The starting design is a 124-residue nanobody directed at RelE, an addiction module toxin from Bacillota. All structures and binding effects here are computed predictions, and none has been measured.

Target sequence: MNKITFESYKRKNGHDEFIEWIQKLPKKDSAKLLRIIKETEVNGMLVAQRLKWVKKIDTNLYELRSKVGSNIQRAIYFHVVNGRYVITHGFTKKNAKTPLHEIEHAKEIRKEWYNHEN

Starting binder: QVQLQESGGGLVQAGGSLRLSCTVSGRTFSGLPMGWFRQAAGKGREFVAAMNWLDGNTYHTDSVKGRFTISKDSAKNTMYLQMNSLKPEDTAVYYCAHHKSLVGDPRNPDNYNWGQGTQVTVSS

Predicted starting complex, target first:
Amino acid sequence: MNKITFESYKRKNGHDEFIEWIQKLPKKDSAKLLRIIKETEVNGMLVAQRLKWVKKIDTNLYELRSKVGSNIQRAIYFHVVNGRYVITHGFTKKNAKTPLHEIEHAKEIRKEWYNHEN
Amino acid sequence: QVQLQESGGGLVQAGGSLRLSCTVSGRTFSGLPMGWFRQAAGKGREFVAAMNWLDGNTYHTDSVKGRFTISKDSAKNTMYLQMNSLKPEDTAVYYCAHHKSLVGDPRNPDNYNWGQGTQVTVSS
């Protein structure tokens, strides 16, 4: 019942920003991020938080965290209901702090998702 | 909401070929794992073939390796199963499916959304 699943947001026009982005990453970086997502589904959010795979960044906004060498990848997601989570998009981190525009972009996508579901 | 429609089933003689199609509506071909399962009369649903767009991997059950090929046409939002060298034991209802998790194990039927199925009958 509360099995954790991650899906990515698909816009009305059919574009999935996360999928399009992750497919352009170097193979090692994409494989690591996908492994972190899988392990989060398997182990649950408490373990994921303890292992620093995930972090809360705003009200009902979280990030998945992956690093391969100096390459730092982030994916922002939000919780829907029960074990269902939706990834808004991913980005390569260039600063110590998640840029405000990435947070605002995720909020826009979450709003779109809500309106799409109504 | 993703909707799946299988087509291309039918009756074929042993050694023949069929190509199954699964048309996906409600989204473009995204990174969700997709695949084919089959259910012979009186048996459970078994894994046949699957693909994962994120890592490019395809998977086939041992009994169909070298005979069945899974592919996609993203422009048509269609997944295919090319079935060559068909045997009577391939007779089954074939289901198209997609996983609900983008990182789901494509061979595990748990947590899949299913199509209605298409009958494939291979006569000896």

Residues are numbered sequentially along each chain, without an antibody numbering scheme. The binder's CDR3 lies against a target strand and helix. Its Ser101 contacts target Thr5 and hydrogen-bonds to Glu41, its Leu102 pairs backbones with target Phe6, and its Val103 rests on target Leu34, Ile37, Lys38 and Glu41. In CDR2, Leu54 meets target Ile19 and Leu34. In CDR1, Arg27 and Thr28 reach target Lys10 and Gly14, respectively.

## Variant 1

Q: How does binding shift, if at all, with Asp55→Ser, Asn57→Asp and His99→Pro?

A: Predicted binding falls sharply, and no reliable pose emerges. None of these residues had a steady target contact, so lost contacts cannot explain it. Proline may distort CDR3, but its effect is not isolated.

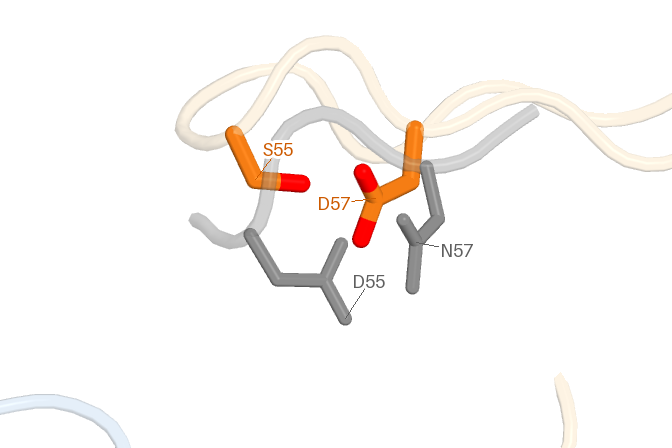
Asn57→Asp and Asp55→Ser overlaid on the earlier pose, with old side chains gray and new ones orange; target residues, blue in close-ups, are too distant to appear. Throughout, dashed lines are the polar contacts of just the one model drawn; the text follows the consensus of the predictions, so the two can differ.

## Variant 2

Q: Should Arg27→Phe, Thr28→Asp and Leu102→Asp be avoided?

A: Together, yes: predicted binding drops steeply, leaving no credible pose. All three replace contacting residues. Leu102 lay against target Phe6, Glu7 and Phe18, plausibly a poor setting for a negative charge, though the CDR1 mutations may also contribute.

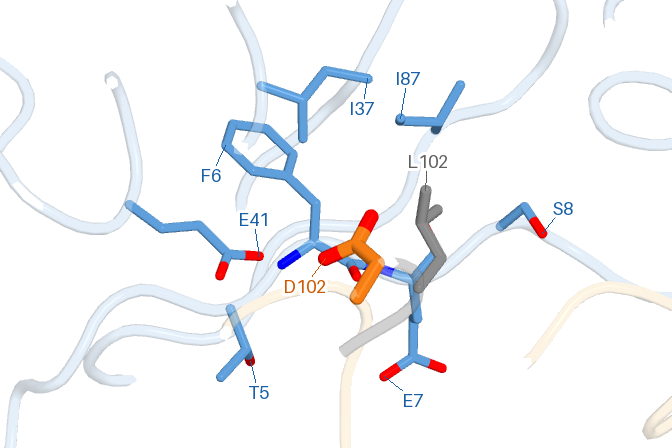
Leu102→Asp overlaid on the earlier pose, near target Phe6, Glu7 and Ile37.

## Variant 3

Q: Would the binder bind better or worse after Asn57→Asp, Ser101→Gly and Val103→Thr?

A: Far worse, in the prediction, with no dependable pose. Glycine removes the hydroxyl available to target Glu41, and threonine brings polarity beside target Leu34 and Ile37. Either could matter, as could Asp57.

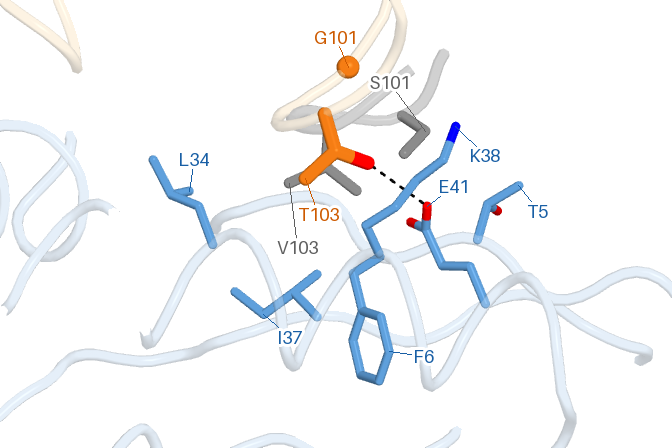
Val103→Thr and Ser101→Gly near target Thr5, Leu34, Ile37 and Glu41.

## Variant 4

Q: How does binding shift with Asn111→His?

A: It is predicted to shift downward. In CDR3, Asn111 grazed target Lys3 and Thr5, while histidine grazes only Lys3. Binder Leu32 and Trp53 gain contacts with target Glu7 and Gln23, respectively, so the contacts do not readily explain the decline.

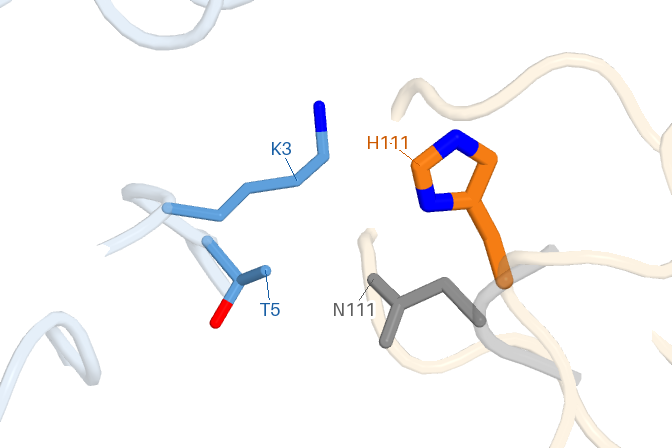
Asn111→His beside target Lys3 and Thr5.

## Variant 5

Q: Should Leu54→Ile, His99→Asn and Lys100→Gln be avoided?

A: No, they boost predicted binding, and this becomes the running best. Ile54 keeps leucine's contacts with target Ile19 and Leu34, and position 99 still has no steady partner. Lys100 only brushed target Phe6 and Glu7, whereas Gln100 hydrogen-bonds to target Lys3. A neutral amide may suit that positive neighbor, but no single mutation can take the credit.

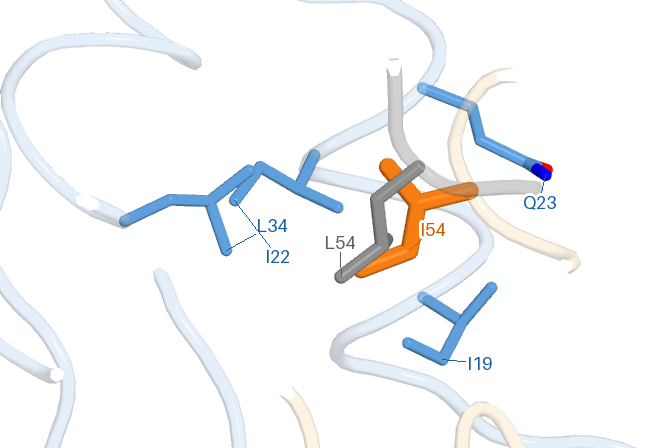
Leu54→Ile among target Ile19, Ile22, Gln23 and Leu34.

## Variant 6

Q: Would the binder bind better or worse after Phe29→Gly?

A: Better, as modelled, and Gly29 joins the running best. The phenylalanine only skimmed target Lys10. Glycine lightly touches target Ser8 and Asp16, and binder Arg27 gains contact with target His116. Removing the ring may let CDR1 settle closer.

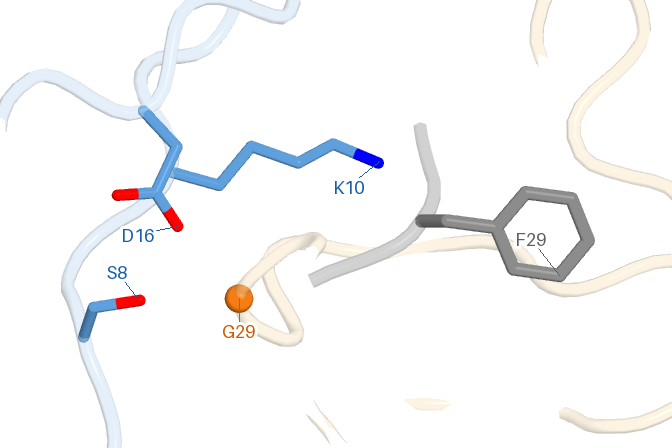
Phe29→Gly near target Ser8, Lys10 and Asp16, with the old binder overlaid on the new pose.

## Variant 7

Q: What happens to binding with Asp105→Tyr?

A: Predicted binding shifts far downward. In CDR3, tyrosine presses against target Lys38, which aspartate only brushed, but gives up the complementary charge. Meanwhile, binder Arg27 loses target Tyr9, Lys12 and His116 and approaches the like-charged target Arg84. These costs seem to outweigh the added packing.

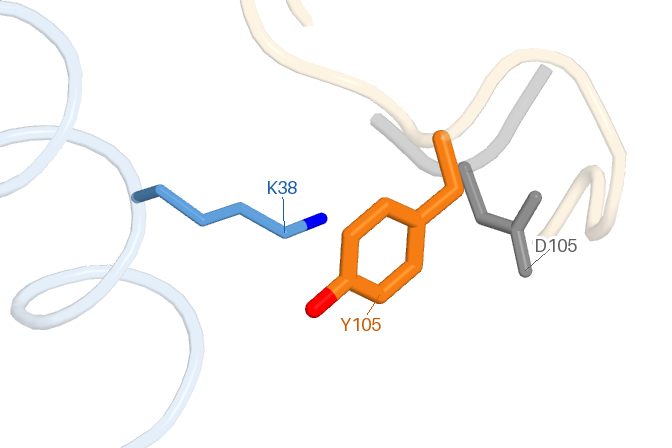
Asp105→Tyr beside target Lys38.

## Variant 8

Q: Should Ser101→Gly, Val103→Phe and Asp105→Tyr be avoided?

A: As a set, yes: computed binding plunges and no reliable pose remains. Phenylalanine may crowd valine's site on the target helix, and glycine has no hydroxyl for target Glu41. However, Tyr105 was already damaging alone, so neither is shown to be responsible.

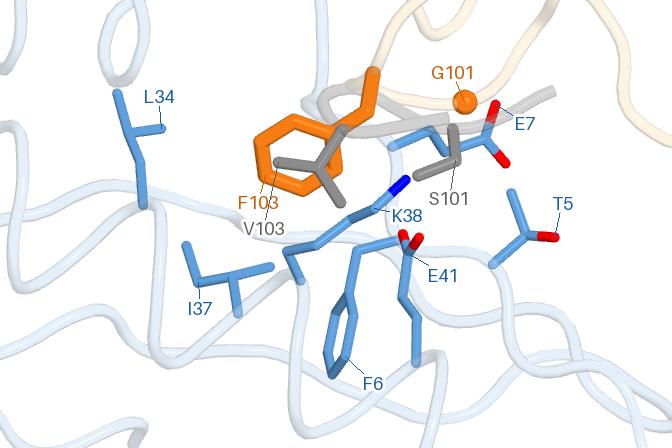
Val103→Phe and Ser101→Gly near target Thr5, Leu34, Ile37, Lys38 and Glu41.

## Variant 9

Q: Is binding better or worse after Leu32→Glu?

A: It is predicted to be better, and Glu32 enters the running best. This CDR1 glutamate keeps leucine's contact with target Glu7 and adds a hydrogen bond to the backbone of target Ser8, which may outweigh the nearby like charge. Binder Thr28 now pairs backbones with target Lys10, and binder Arg27 trades target Tyr9 and Lys12 for Trp113.

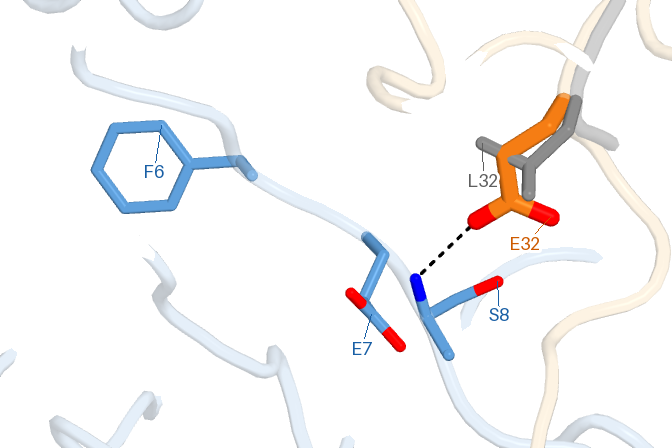
Leu32→Glu beside target Phe6, Glu7 and Ser8.

## Variant 10

Q: How does binding shift with Ile54→Thr?

A: Sharply downward, in the prediction. Isoleucine touched target Ile19 and Leu34, and its backbone hydrogen-bonded to target Gln23. Threonine retains only Leu34, suggesting it is too small and polar for this patch. Binder Ser30 gains a bond to target Asp16, but binder Arg27 loses target His116.

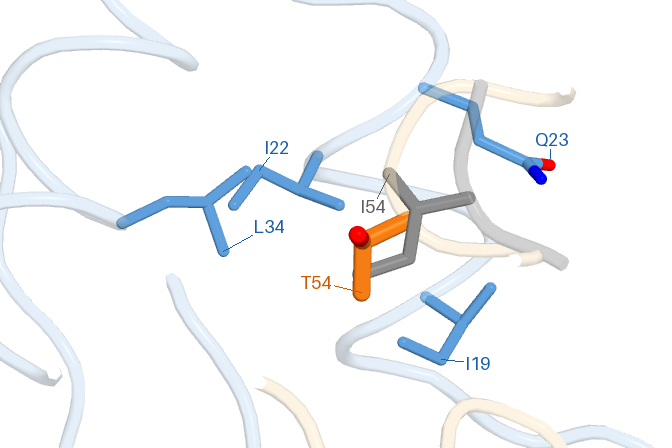
Ile54→Thr near target Ile19, Gln23 and Leu34.

## Variant 11

Q: Should Val103→Glu be avoided?

A: Yes, predicted binding drops heavily, with no trustworthy pose. Valine nestled against target Leu34, Ile37, Lys38 and Glu41. A carboxylate there would probably sit poorly on the nonpolar side chains and repel Glu41, despite the neighboring lysine.

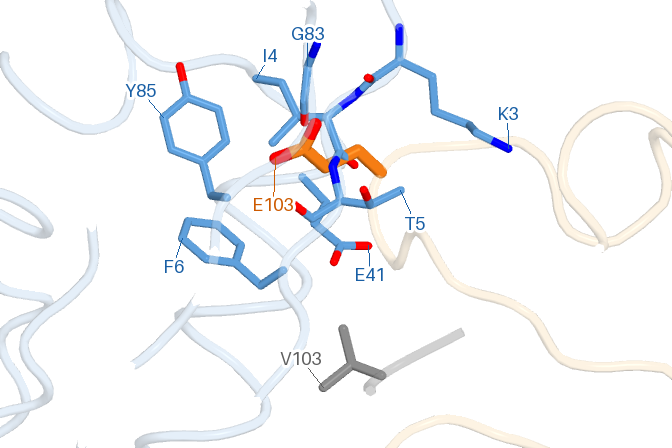
Val103→Glu overlaid on the earlier pose, near target Thr5, Phe6, Glu41 and Tyr85.

## Variant 12

Q: Would the binder bind better or worse after Ser101→Glu?

A: Much worse, as computed, and no convincing pose is found. Serine fitted against target Thr5 and hydrogen-bonded to target Glu41. Glutamate is longer and would likely set one negative charge against another.

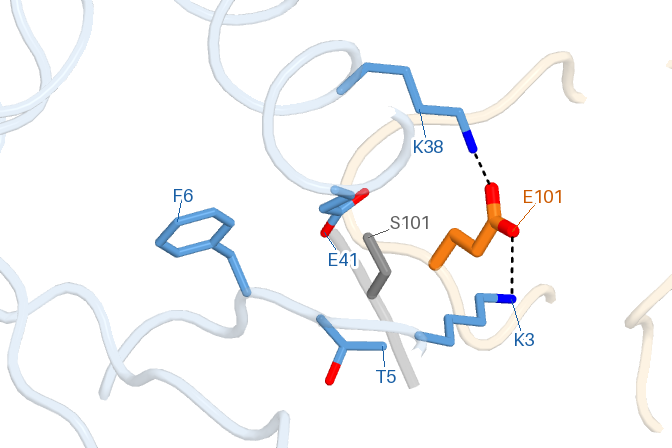
Ser101→Glu near target Thr5, Lys38 and Glu41.

## Variant 13

Q: How does binding respond to Thr28→Lys?

A: Predicted binding shifts downward. The backbone pairing with target Lys10 dwindles to a glancing touch, perhaps because the two lysines repel. Binder Arg27 and Gly29 also lose their bonds to the backbones of target Trp113 and Ser8, respectively, though binder Ser30 gains one to target Asp16.

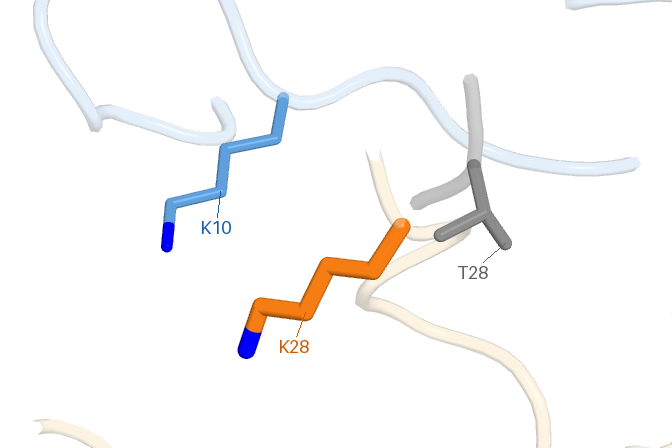
Thr28→Lys beside target Lys10.

## Variant 14

Q: Should Ile54→Gly be avoided?

A: Yes, modelled binding falls a long way, and the pose becomes uncertain. Glycine has no side chain to cover target Ile19 and Leu34. As with threonine, the likely problem is lost nonpolar bulk.

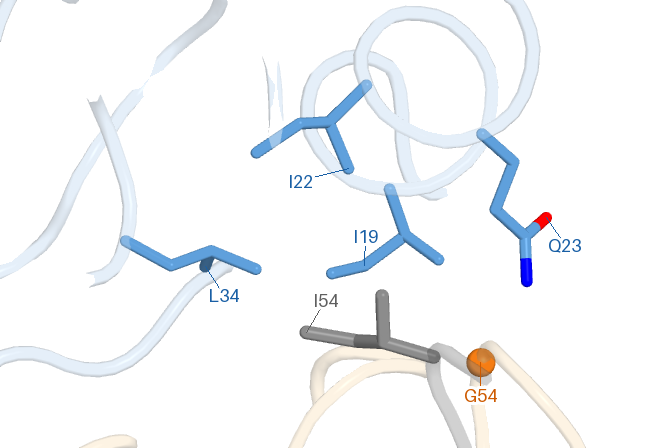
Ile54→Gly overlaid on the earlier pose, near target Ile19, Gln23 and Leu34.

## Variant 15

Q: Does the binder bind better or worse after Ser101→Asn?

A: Far worse, by prediction. Asparagine still hydrogen-bonds to target Glu41 but packs there instead of on target Thr5. CDR1 gains contacts with target Glu7 and Asp16, yet loses Arg27's contact with target His116, Gly29's pairing with target Ser8 and Glu32's packing on target Glu7. With glutamate's result, this suggests position 101 has little spare room.

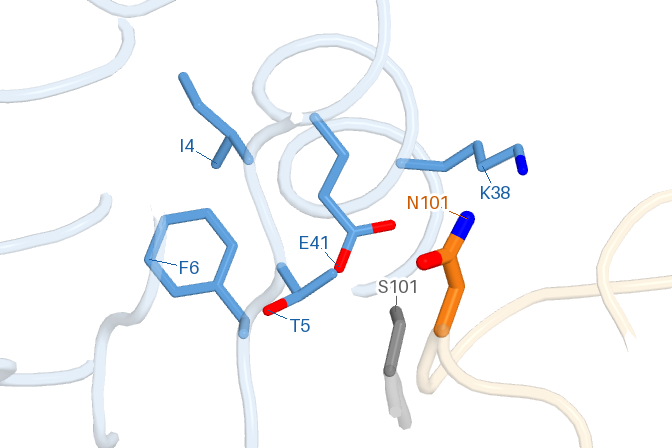
Ser101→Asn near target Thr5, Phe6 and Glu41.

## Variant 16

Q: How does binding shift with Gly31→Thr, Ile54→Leu and Ser101→Gly?

A: Predicted binding shifts steeply downward, with no reliable pose. Leu54 was accommodated in the starting design, so the other mutations are likelier causes. Threonine adds bulk where Gly31 skimmed target Ser8, Asp16 and Ile19, and Gly101 lacks the hydroxyl for target Glu41. Their effects cannot be separated.

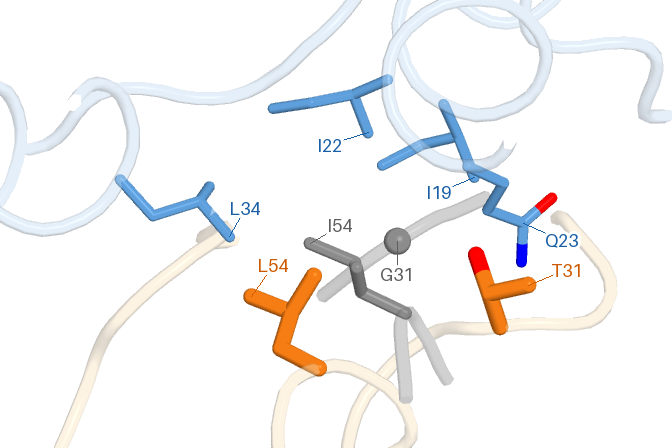
Ile54→Leu and Gly31→Thr, with target Ile19, Ile22, Gln23 and Leu34.

## The best design

Variant 9 is best overall, carrying Phe29→Gly, Leu32→Glu, Leu54→Ile, His99→Asn and Lys100→Gln. Its predicted binding is far better than the starting design's, and its interface is modelled with confidence.

Final binder: QVQLQESGGGLVQAGGSLRLSCTVSGRTGSGEPMGWFRQAAGKGREFVAAMNWIDGNTYHTDSVKGRFTISKDSAKNTMYLQMNSLKPEDTAVYYCAHNQSLVGDPRNPDNYNWGQGTQVTVSS

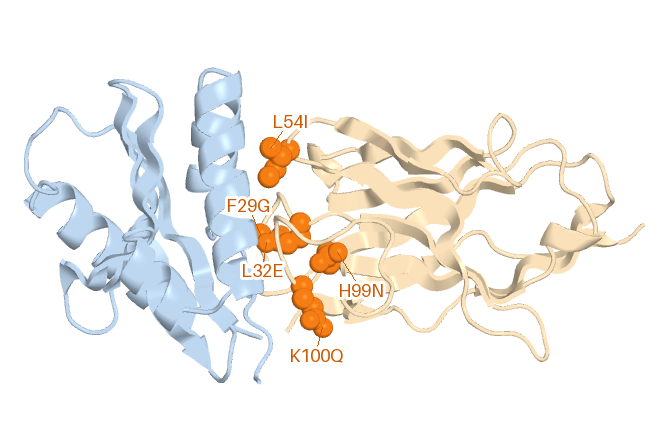
The final complex, with the target pale blue, the binder pale orange and side chains that differ from the start as orange spheres.

## What this target wants

In CDR3, the predictions favor small, polar Ser101 between target Thr5 and Glu41, nonpolar Leu102 along target Phe6 and Phe18, and compact, nonpolar Val103 on the target helix. Asp105 and Asn111 are preferred to the ring-bearing replacements tried. In CDR2, they favor a sizeable aliphatic residue such as Ile54 over target Ile19 and Leu34.

In CDR1, they favor hydrogen bonds to the target's backbone: Thr28 to Lys10, tiny Gly29 and the acceptor Glu32 to Ser8, and long Arg27 to Trp113.

They disfavor negative charge at binder positions 101 and 103, a larger side chain at 101, a smaller one at 54, and lysine at 28.